Editing a minibinder against alkylmercury lyase

The target is alkylmercury lyase from Actinomycetes.

Target sequence: MRIELLVVADCPHESVAAGVLTTALSDIGLGSLGFTVTVIESQHDAELRHFIGSPTICVDGADVFPQPERPAAIACRRYPGRTGAPALRELRQALKRAAALSTAQ

Starting binder sequence: MSEFEREVRENADDPFLREHLTRMIRRFRRRYGAGAAGSSSGSSSSAALAEARREMMERIRFNIAYYYDQARNQ

Co-folded model of the target and the binder:
């Protein structure tokens, strides 16, 4: 199970997103699992990752809050609650779903 | 206030979007110099600088449109 935090260069919400991700992993018993920060710097890389704005959290290359009809873009991502990062409760649930799929694979 | 900053102030009211765009403008200034984000009558502008400024304004406008087009994910 490989976790990535995808951001644009100088994303002002990177630290908040990293903190929420760290807390969410700890809360679901995966606190020893690390994650990497990947900077998306080109439209080509955004297309390859289906990056729909900063910050984005991926597990095994898949966005944990997928919106497949949104075009990939180097842009700011809007989250519910207008916080600049995913809500902790929603992220915990999404990571649990992703962990279950990784175990079944 | 530069033309970039004015565009943000006039068209982006969400503080999280504003913060993101402000960082983009600061990166542009670091790369091209403080005066480059100003008016079209900046210092010794080259064709490359003029194009970079046009591209940055387009990126700002795209980011605003893209961000607010996410209304269905509210």
């Amino acid at each position: 199970m490989r976790i990535e935090l995808l951001v644009v260069a100088d994303c002002p919400h990177e630290s908040v997103a990293a903190g929420v991700l760290t807390t969410a992993l700890s809360d679901i018993g995966l606190g020893s699992l690390g994650f990497t920060v990947t900077v998306i710097e080109s439209q080509h890389d955004a297309e390859l990752r289906h990056f729909i704005g900063s910050p984005t959290i991926c597990v095994d290359g898949a966005d944990v809050f997928p919106q497949p009809e949104r075009p990939a873009a180097i842009a700011c991502r809007r989250y519910p609650g207008r916080t600049g990062a995913p809500a902790l409760r929603e992220l915990r649930q999404a990571l649990k779903r992703a962990a279950a799929l990784s175990t079944a694979q | 206030m530069s033309e970039f900053e004015r565009e943000v102030r006039e068209n982006a009211d969400d503080p999280f979007l504003r913060e993101h765009l402000t960082r983009m403008i600061r990166r542009f200034r670091r790369r091209y110099g403080a005066g480059a984000a100003g008016s079209s009558s900046g210092s010794s502008s080259s064709a490359a600088l003029a194009e970079a400024r046009r591209e940055m304004m387009e990126r700002i406008r795209f980011n605003i449109a893209y961000y607010y087009d996410q209304a269905r994910n509210q």

All structures and binding effects described here come from computation, not from experiment.

Problem. Binder Ala71, in helix 3, makes no steady contact with the target. What does Ala71Lys do?

Solution. Predicted binding is essentially unchanged, so the starting sequence remains the working design. The lysine also finds no steady partner, which probably explains why. Elsewhere, binder Arg30 loses its salt bridge to target Asp10.

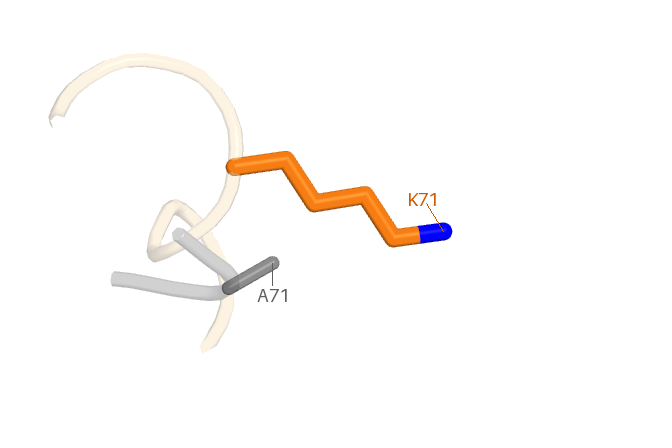
Ala71Lys is shown with the old side chain gray and the new one orange, and no target residue (otherwise blue) near enough to draw. Only one of the repeated predictions is pictured each time, with dashes for its possible hydrogen bonds; only those that persist from model to model count as bonds in the text.

Problem. Binder His20, in helix 2, rests against target Pro12 and Cys76, while binder Tyr67, in helix 3, lies along target Cys76, Arg77 and Arg78. How do His20Asn and Tyr67Phe fare together?

Solution. The pair is predicted to diminish binding and is dropped. Asn20 loses target Pro12, and Phe67 loses target Arg77. Both smaller side chains seem to cover less surface, but either edit could be responsible.

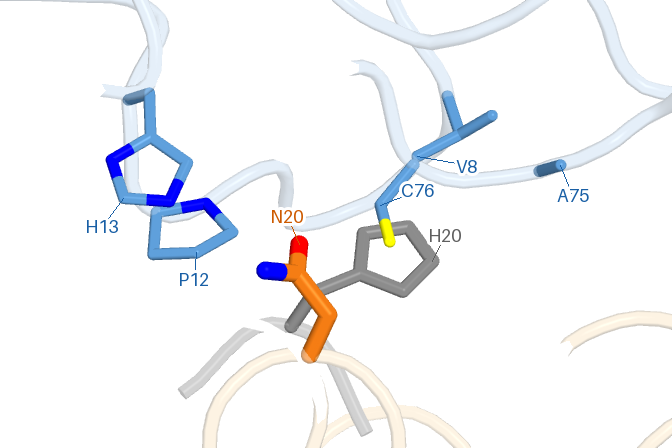
His20Asn is shown with target Val8, Pro12, His13, Ala75 and Cys76.

Problem. Binder Met56, in helix 3, has no lasting target contact. What follows from Met56Leu?

Solution. Modelled binding stays about level, and the methionine remains. Leucine makes no lasting contact either, so the target probably feels little of this hydrophobic swap.

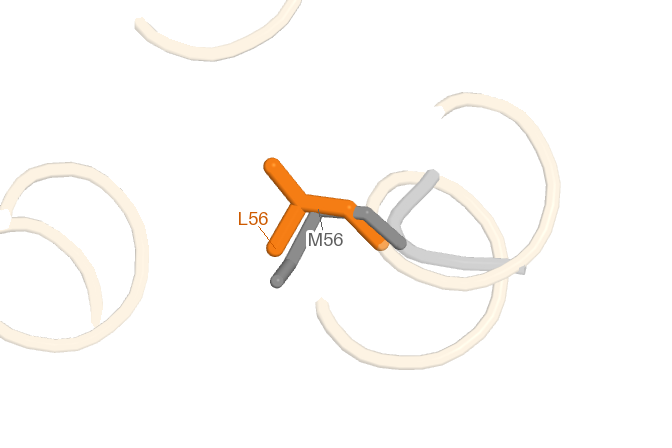
Met56Leu is shown with no target residue close enough to draw.

Problem. Binder His20 touches target Pro12 and Cys76. What is the effect of His20Phe?

Solution. This edit is predicted to boost binding and enters the working design. Phe20 keeps both contacts and adds target Val8 and Ala75, while the backbone of binder Phe16 gains a hydrogen bond to target His13. A larger, nonpolar ring likely suits this hydrophobic patch, outweighing the loss of binder Arg30's salt bridge to target Asp10.

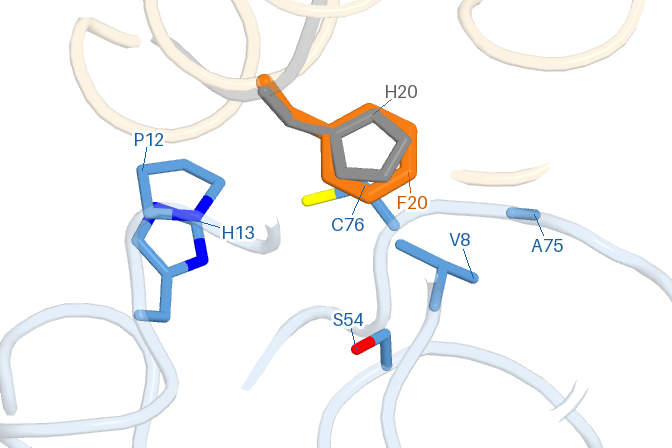
His20Phe is shown among target Val8, Pro12, Ala75 and Cys76.

Problem. Binder Phe20 covers that patch, Tyr67 lies along target Cys76 to Arg78, and binder Ala71 grazes target Arg78. What happens with Phe20Val, Tyr67Asp and Ala71Tyr?

Solution. Together they are predicted to diminish binding greatly, and none is kept. The mutant cannot be placed reliably on the target, so its contacts are unknown. Removing two interface rings is a plausible cause, though no edit is isolated.

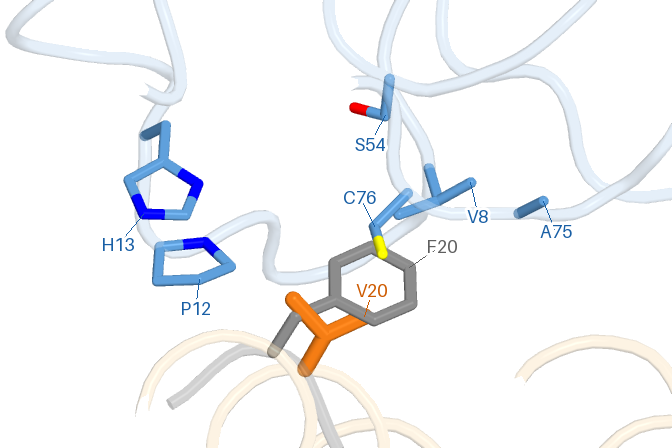
Phe20Val is shown with target Val8, Pro12, Ala75 and Cys76.

Problem. Binder Ala71 only brushes target Arg78. How does Ala71Ser compare?

Solution. Binding is expected to stay much the same, so the alanine remains. Ser71 hydrogen bonds to target Arg78, and binder Tyr66 adds a hydrogen bond to target Arg70. Such bonds may do little more than replace bonds to water.

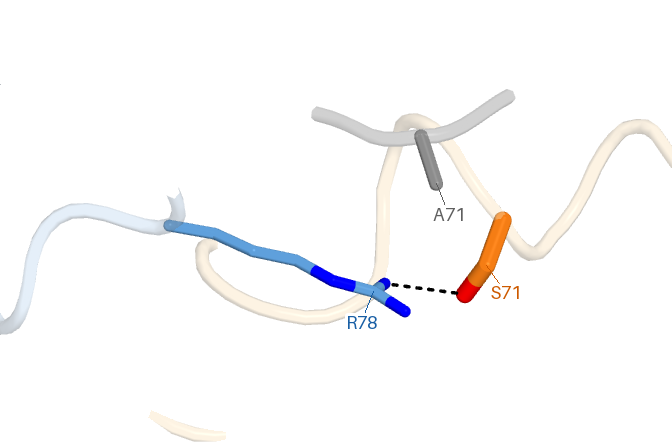
Ala71Ser is shown beside target Arg78.

Problem. Binder Arg23, in helix 2, forms a salt bridge with target Asp10 and leans on target Pro12. What does Arg23Phe do?

Solution. The prediction is for little change, and the edit is set aside. Phe23 keeps only the proline contact, while binder Glu19 gains a hydrogen bond to target His13. The salt bridge appears dispensable, or its loss is offset.

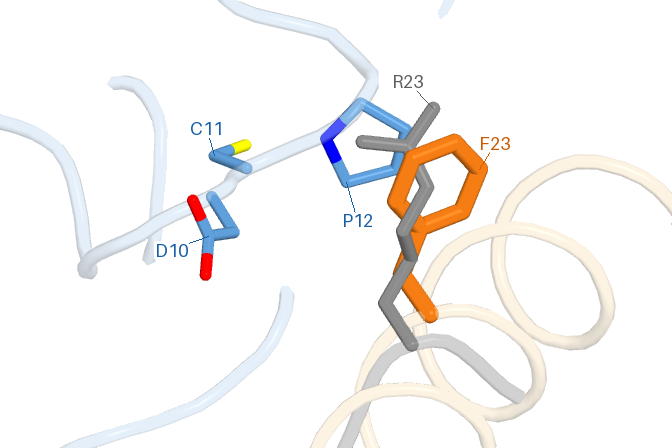
Arg23Phe is shown with target Asp10, Cys11 and Pro12.

Problem. Binder Asn63, in helix 3, touches target Ala75 and hydrogen bonds to the backbone of target Cys76. What comes of Asn63Glu?

Solution. The edit is predicted to diminish binding, so the asparagine stays. Glu63 retains the alanine contact but loses the hydrogen bond. A likely reason is that an amide can donate a hydrogen to a backbone carbonyl, whereas a charged carboxylate cannot.

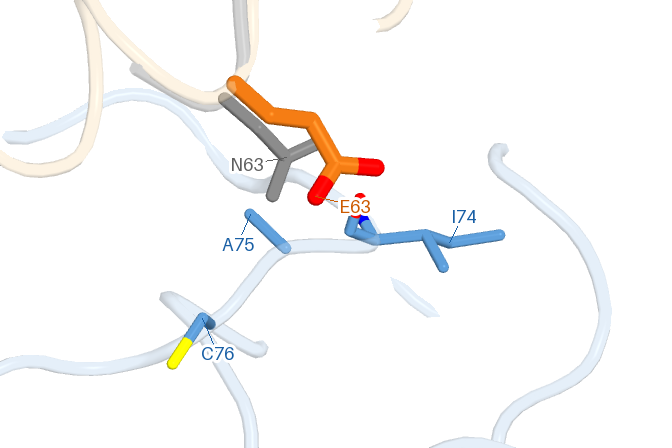
Asn63Glu is shown with target Ile74, Ala75 and Cys76.

Problem. Binder Phe20 occupies the hydrophobic patch, Phe62 in helix 3 touches target Ala73, and binder Tyr67 meets target Cys76 to Arg78. How does a mutant with Phe20Lys, Phe62Tyr and Tyr67Trp fare?

Solution. Predicted binding is sharply diminished, and the working design stands. No dependable bound arrangement emerges. Placing a charged lysine in a nonpolar patch could be costly, but this mutant cannot separate the three edits.

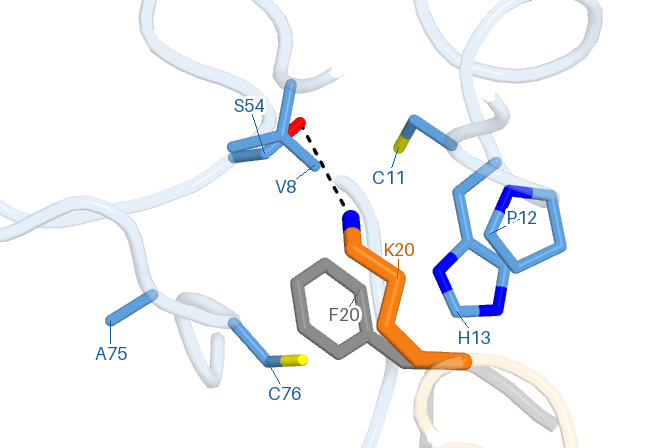
Phe20Lys is shown with target Val8, Cys11, Pro12, Ala75 and Cys76.

Problem. Binder Asn63 bonds to the backbone of target Cys76, and binder Tyr67 covers target Cys76 to Arg78. What do Asn63Ile and Tyr67Gln do?

Solution. They are predicted to diminish binding severely and are discarded. The binder's position becomes too uncertain to assign contacts. Isoleucine's side chain cannot hydrogen bond and glutamine lacks a broad ring, so either or both may be to blame.

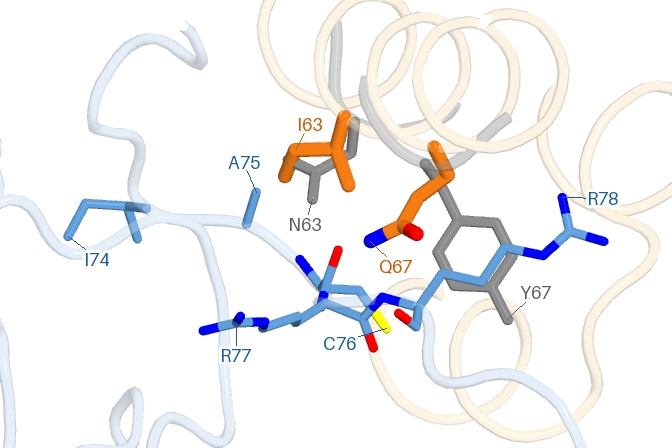
Asn63Ile and Tyr67Gln are overlaid on the working design's pose beside target Ile74 to Arg78.

Problem. Binder Phe16, in helix 2, contacts target His13, Thr83 and Gly84. Binder Ser44, in a loop, has no steady partner, and binder Tyr68, in helix 3, skims target Arg78. What results from Phe16Tyr, Ser44Val and Tyr68Glu?

Solution. The combination is predicted to boost binding, and all three edits are carried forward. Tyr16 adds target Arg82, Glu68 forms a salt bridge with target Arg78, and Val44 still lacks a partner. Broader packing and complementary charge may both help, but their shares are unknown.

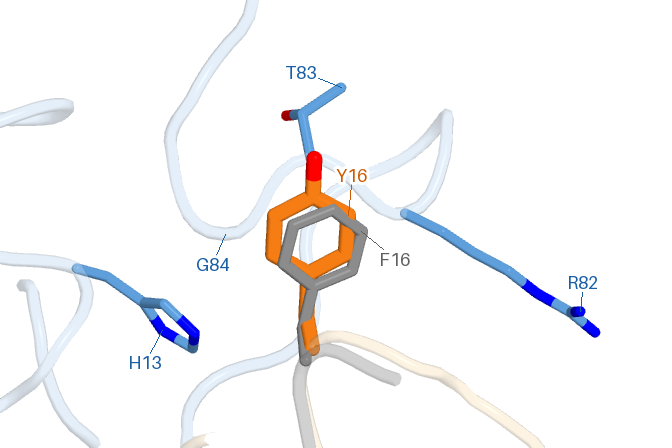
Phe16Tyr is shown with target His13, Arg82, Thr83 and Gly84.

Problem. Binder Phe62 touches target Ala73, and binder Tyr67 spans target Cys76 to Arg78. What about Phe62Tyr with Tyr67Arg?

Solution. Computed binding is greatly diminished, so neither edit stays. Tyr62 adds target Pro71 and Ala75, but Arg67 keeps only target Arg78, bringing two positive charges together. Repulsion and lost packing are plausible causes, although the arginine is not tested alone.

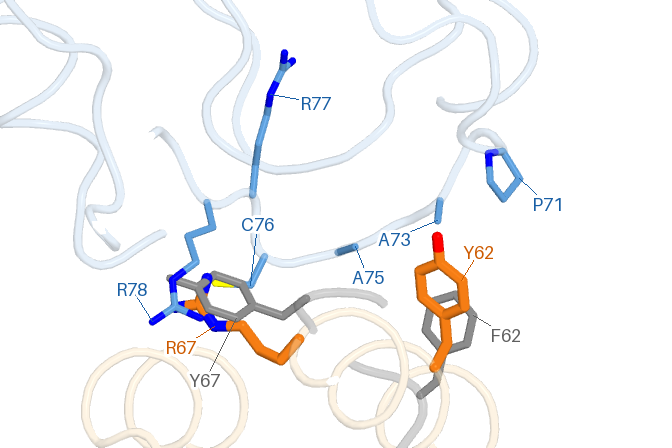
Tyr67Arg and Phe62Tyr are shown with target Pro71, Ala73 and Ala75 to Arg78.

Problem. Binder Tyr67 still lies against target Cys76, Arg77 and Arg78. What does Tyr67Trp do by itself?

Solution. Tryptophan is predicted to boost binding and joins the working design. It meets the same residues, perhaps covering them more fully with its larger ring. Binder Asp14 gains a salt bridge to target Arg78, while binder Arg27 loses its bonds to target Ala9 and Asp10. The earlier triple mutant containing Tyr67Trp therefore probably suffers from its other edits.

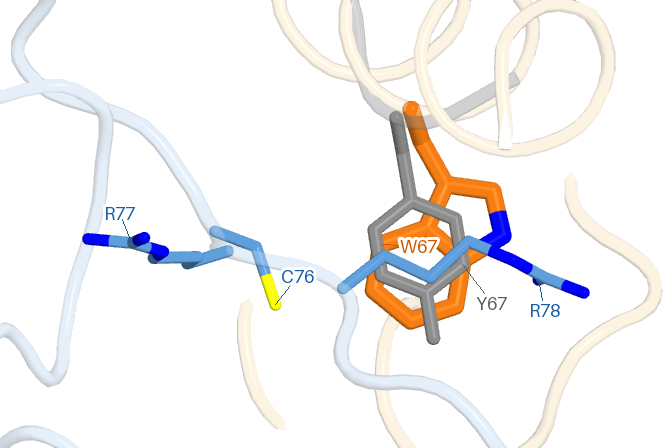
Tyr67Trp is shown against target Cys76, Arg77 and Arg78.

Problem. Binder Glu19, in helix 2, touches target Pro12. Binder Gln70, in helix 3, contacts target Arg70, Arg77 and Arg78 and hydrogen bonds to the target backbone at Cys76 and Arg78. How do Glu19Asp and Gln70Asn fare?

Solution. Though each removes just one methylene group, together they are predicted to diminish binding greatly, and both are dropped. Asp19 keeps its contact, but Asn70 no longer reaches target Arg77 or the Cys76 backbone. Salt bridges from binder Asp14 and Arg23 also vanish. The shorter reach at position 70 is a likely, unproven, cause.

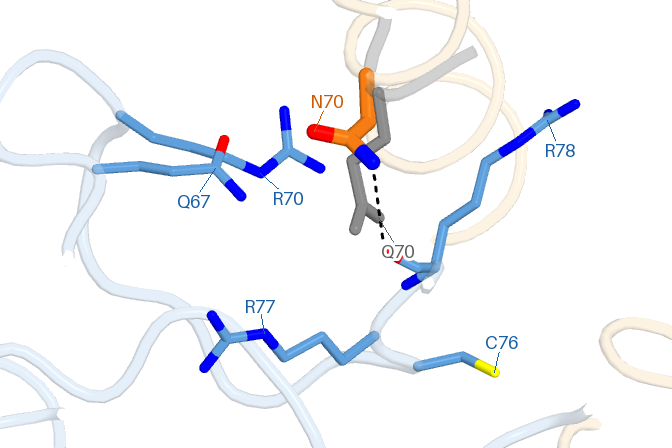
Gln70Asn is shown with target Gln67, Arg70 and Cys76 to Arg78.

Problem. Binder Ala71 now rests on target Arg78, and binder Asn73, at the end of helix 3, hardly reaches target Arg70. What do Ala71Lys and Asn73Ser do?

Solution. A boost in binding is predicted, and both are adopted. Lys71 keeps the contact with target Arg78, Ser73 hydrogen bonds to target Arg70, and binder Asp14 loses its salt bridge. The serine may be what helps, since Ala71Lys alone is neutral, but that comparison comes from a different background.

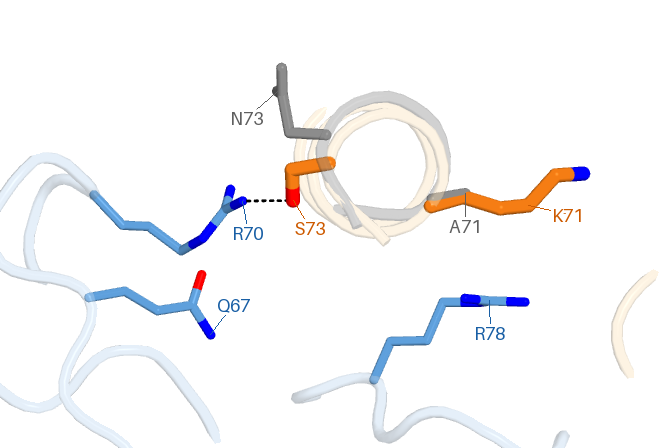
Ala71Lys and Asn73Ser are shown with target Gln67, Arg70 and Arg78.

Problem. Binder Arg27, in helix 2, lies against target Asp10. What is the effect of Arg27Phe?

Solution. This swap is predicted to diminish binding and is not kept. Phe27 touches target Ala9 instead, and binder Tyr16 loses its backbone hydrogen bond to target His13. A positive side chain here probably suits the nearby aspartate better than a ring does.

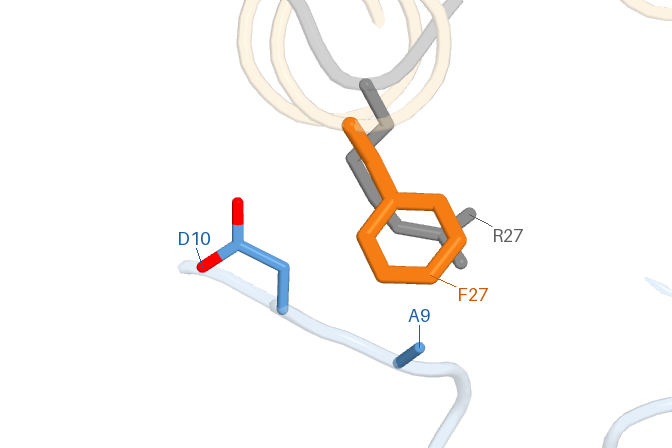
Arg27Phe is shown beside target Ala9 and Asp10.

Problem. Binder Arg23 pairs with target Asp10 and touches target Pro12, while binder loop residues Gly42 and Ser43 have no steady target contact. What follows from Arg23His, Gly42Ser and Ser43Gly?

Solution. Modelled binding hardly moves, leaving the working design as it is. His23 keeps only the proline contact, and the loop residues gain none. Binder Arg27 and Arg30 now form salt bridges with target Asp10, and binder Glu19 bonds to target His13, possibly compensating.

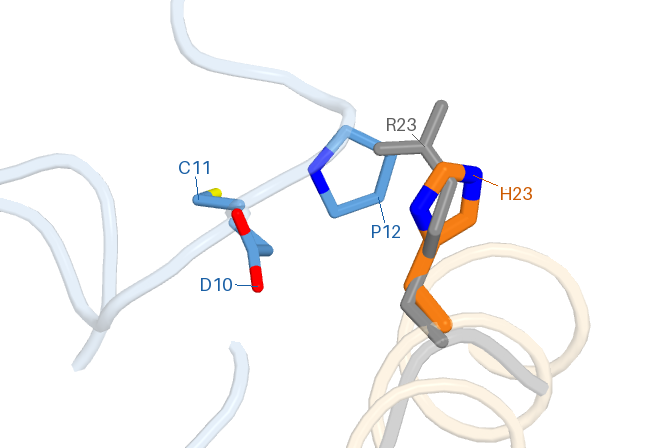
Arg23His is shown with target Asp10, Cys11 and Pro12.

Problem. With binder Arg23 still meeting target Asp10 and Pro12, what does Arg23His do alone?

Solution. Again no real change in binding is predicted, and the arginine stays. His23 touches target Pro12, binder Arg30 takes up target Asp10, and binder Glu19 bonds to target His13. The matching outcomes suggest that the loop edits contribute little.

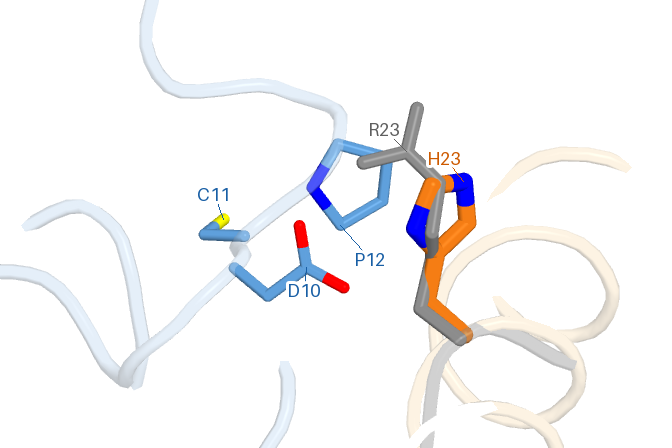
The single Arg23His edit is shown beside target Asp10, Cys11 and Pro12.

Problem. Binder Phe20 contacts target Val8, Cys11, Pro12, Ala75 and Cys76, and binder Arg23 meets target Asp10 and Pro12. Binder Tyr66, in helix 3, nestles among target Ile52, Arg70, Ala73 and Ala75, hydrogen bonding to the target backbone at Ile52 and Pro71. How do Phe20Tyr, Arg23Trp and Tyr66Met fare?

Solution. The set is predicted to diminish binding and is left behind. Tyr20 loses target Cys11, while Trp23 spreads over target Val8, Ala9, Asp10 and Pro12 and bonds to the backbone there. Met66 touches only target Pro71. Losing the ring and hydroxyl of binder Tyr66 may outweigh the tryptophan's gains, though the edits are not separated.

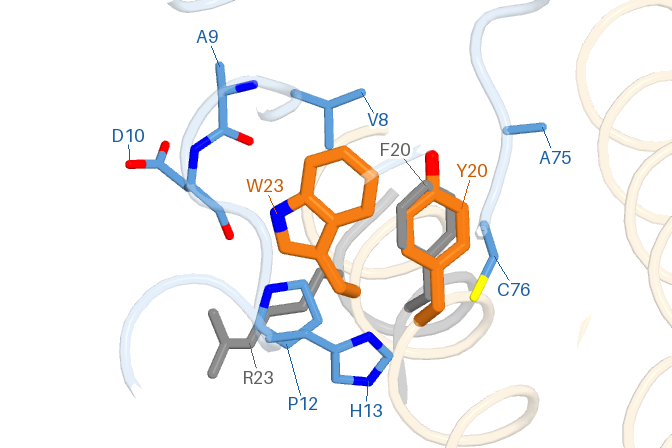
Phe20Tyr and Arg23Trp are shown with target Val8, Ala9, Asp10, Pro12, Ala75 and Cys76.

The best design overall carries Phe16Tyr, His20Phe, Ser44Val, Tyr67Trp, Tyr68Glu, Ala71Lys and Asn73Ser. Together these edits are predicted to boost binding greatly over the start, with a confidently modelled interface.

Final binder sequence: MSEFEREVRENADDPYLREFLTRMIRRFRRRYGAGAAGSSSGSVSSAALAEARREMMERIRFNIAYWEDQKRSQ

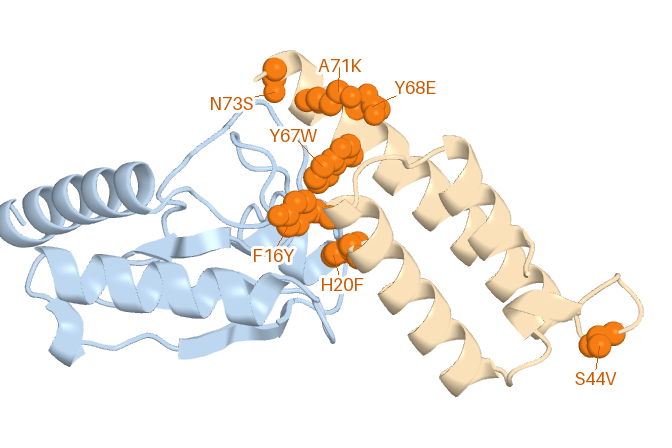
The final complex is shown with the target pale blue, the binder pale orange and side chains that differ from the start as orange spheres.

The predictions favor large aromatic side chains at two binder positions, each supported by a single edit: phenylalanine at 20, for the hydrophobic patch around target Pro12 and Cys76, and tryptophan at 67, along target Cys76 to Arg78. They also favor side chains that can hydrogen bond to the target backbone, namely binder Asn63 and, on evidence from combined edits, Tyr66 and Gln70. Binder Tyr16, Glu68 and Ser73 belong to favorable combinations, although the Glu68 salt bridge is absent from the final model.

Binder position 23 tolerates phenylalanine or histidine, position 27 prefers arginine to phenylalanine, and the edits tested alone at 56 and 71 matter little. The predictions argue against glutamate at binder position 63 and, less certainly because other edits accompany them, against small or charged residues at 20, nonaromatic residues at 66 or 67, and a shorter side chain at 70.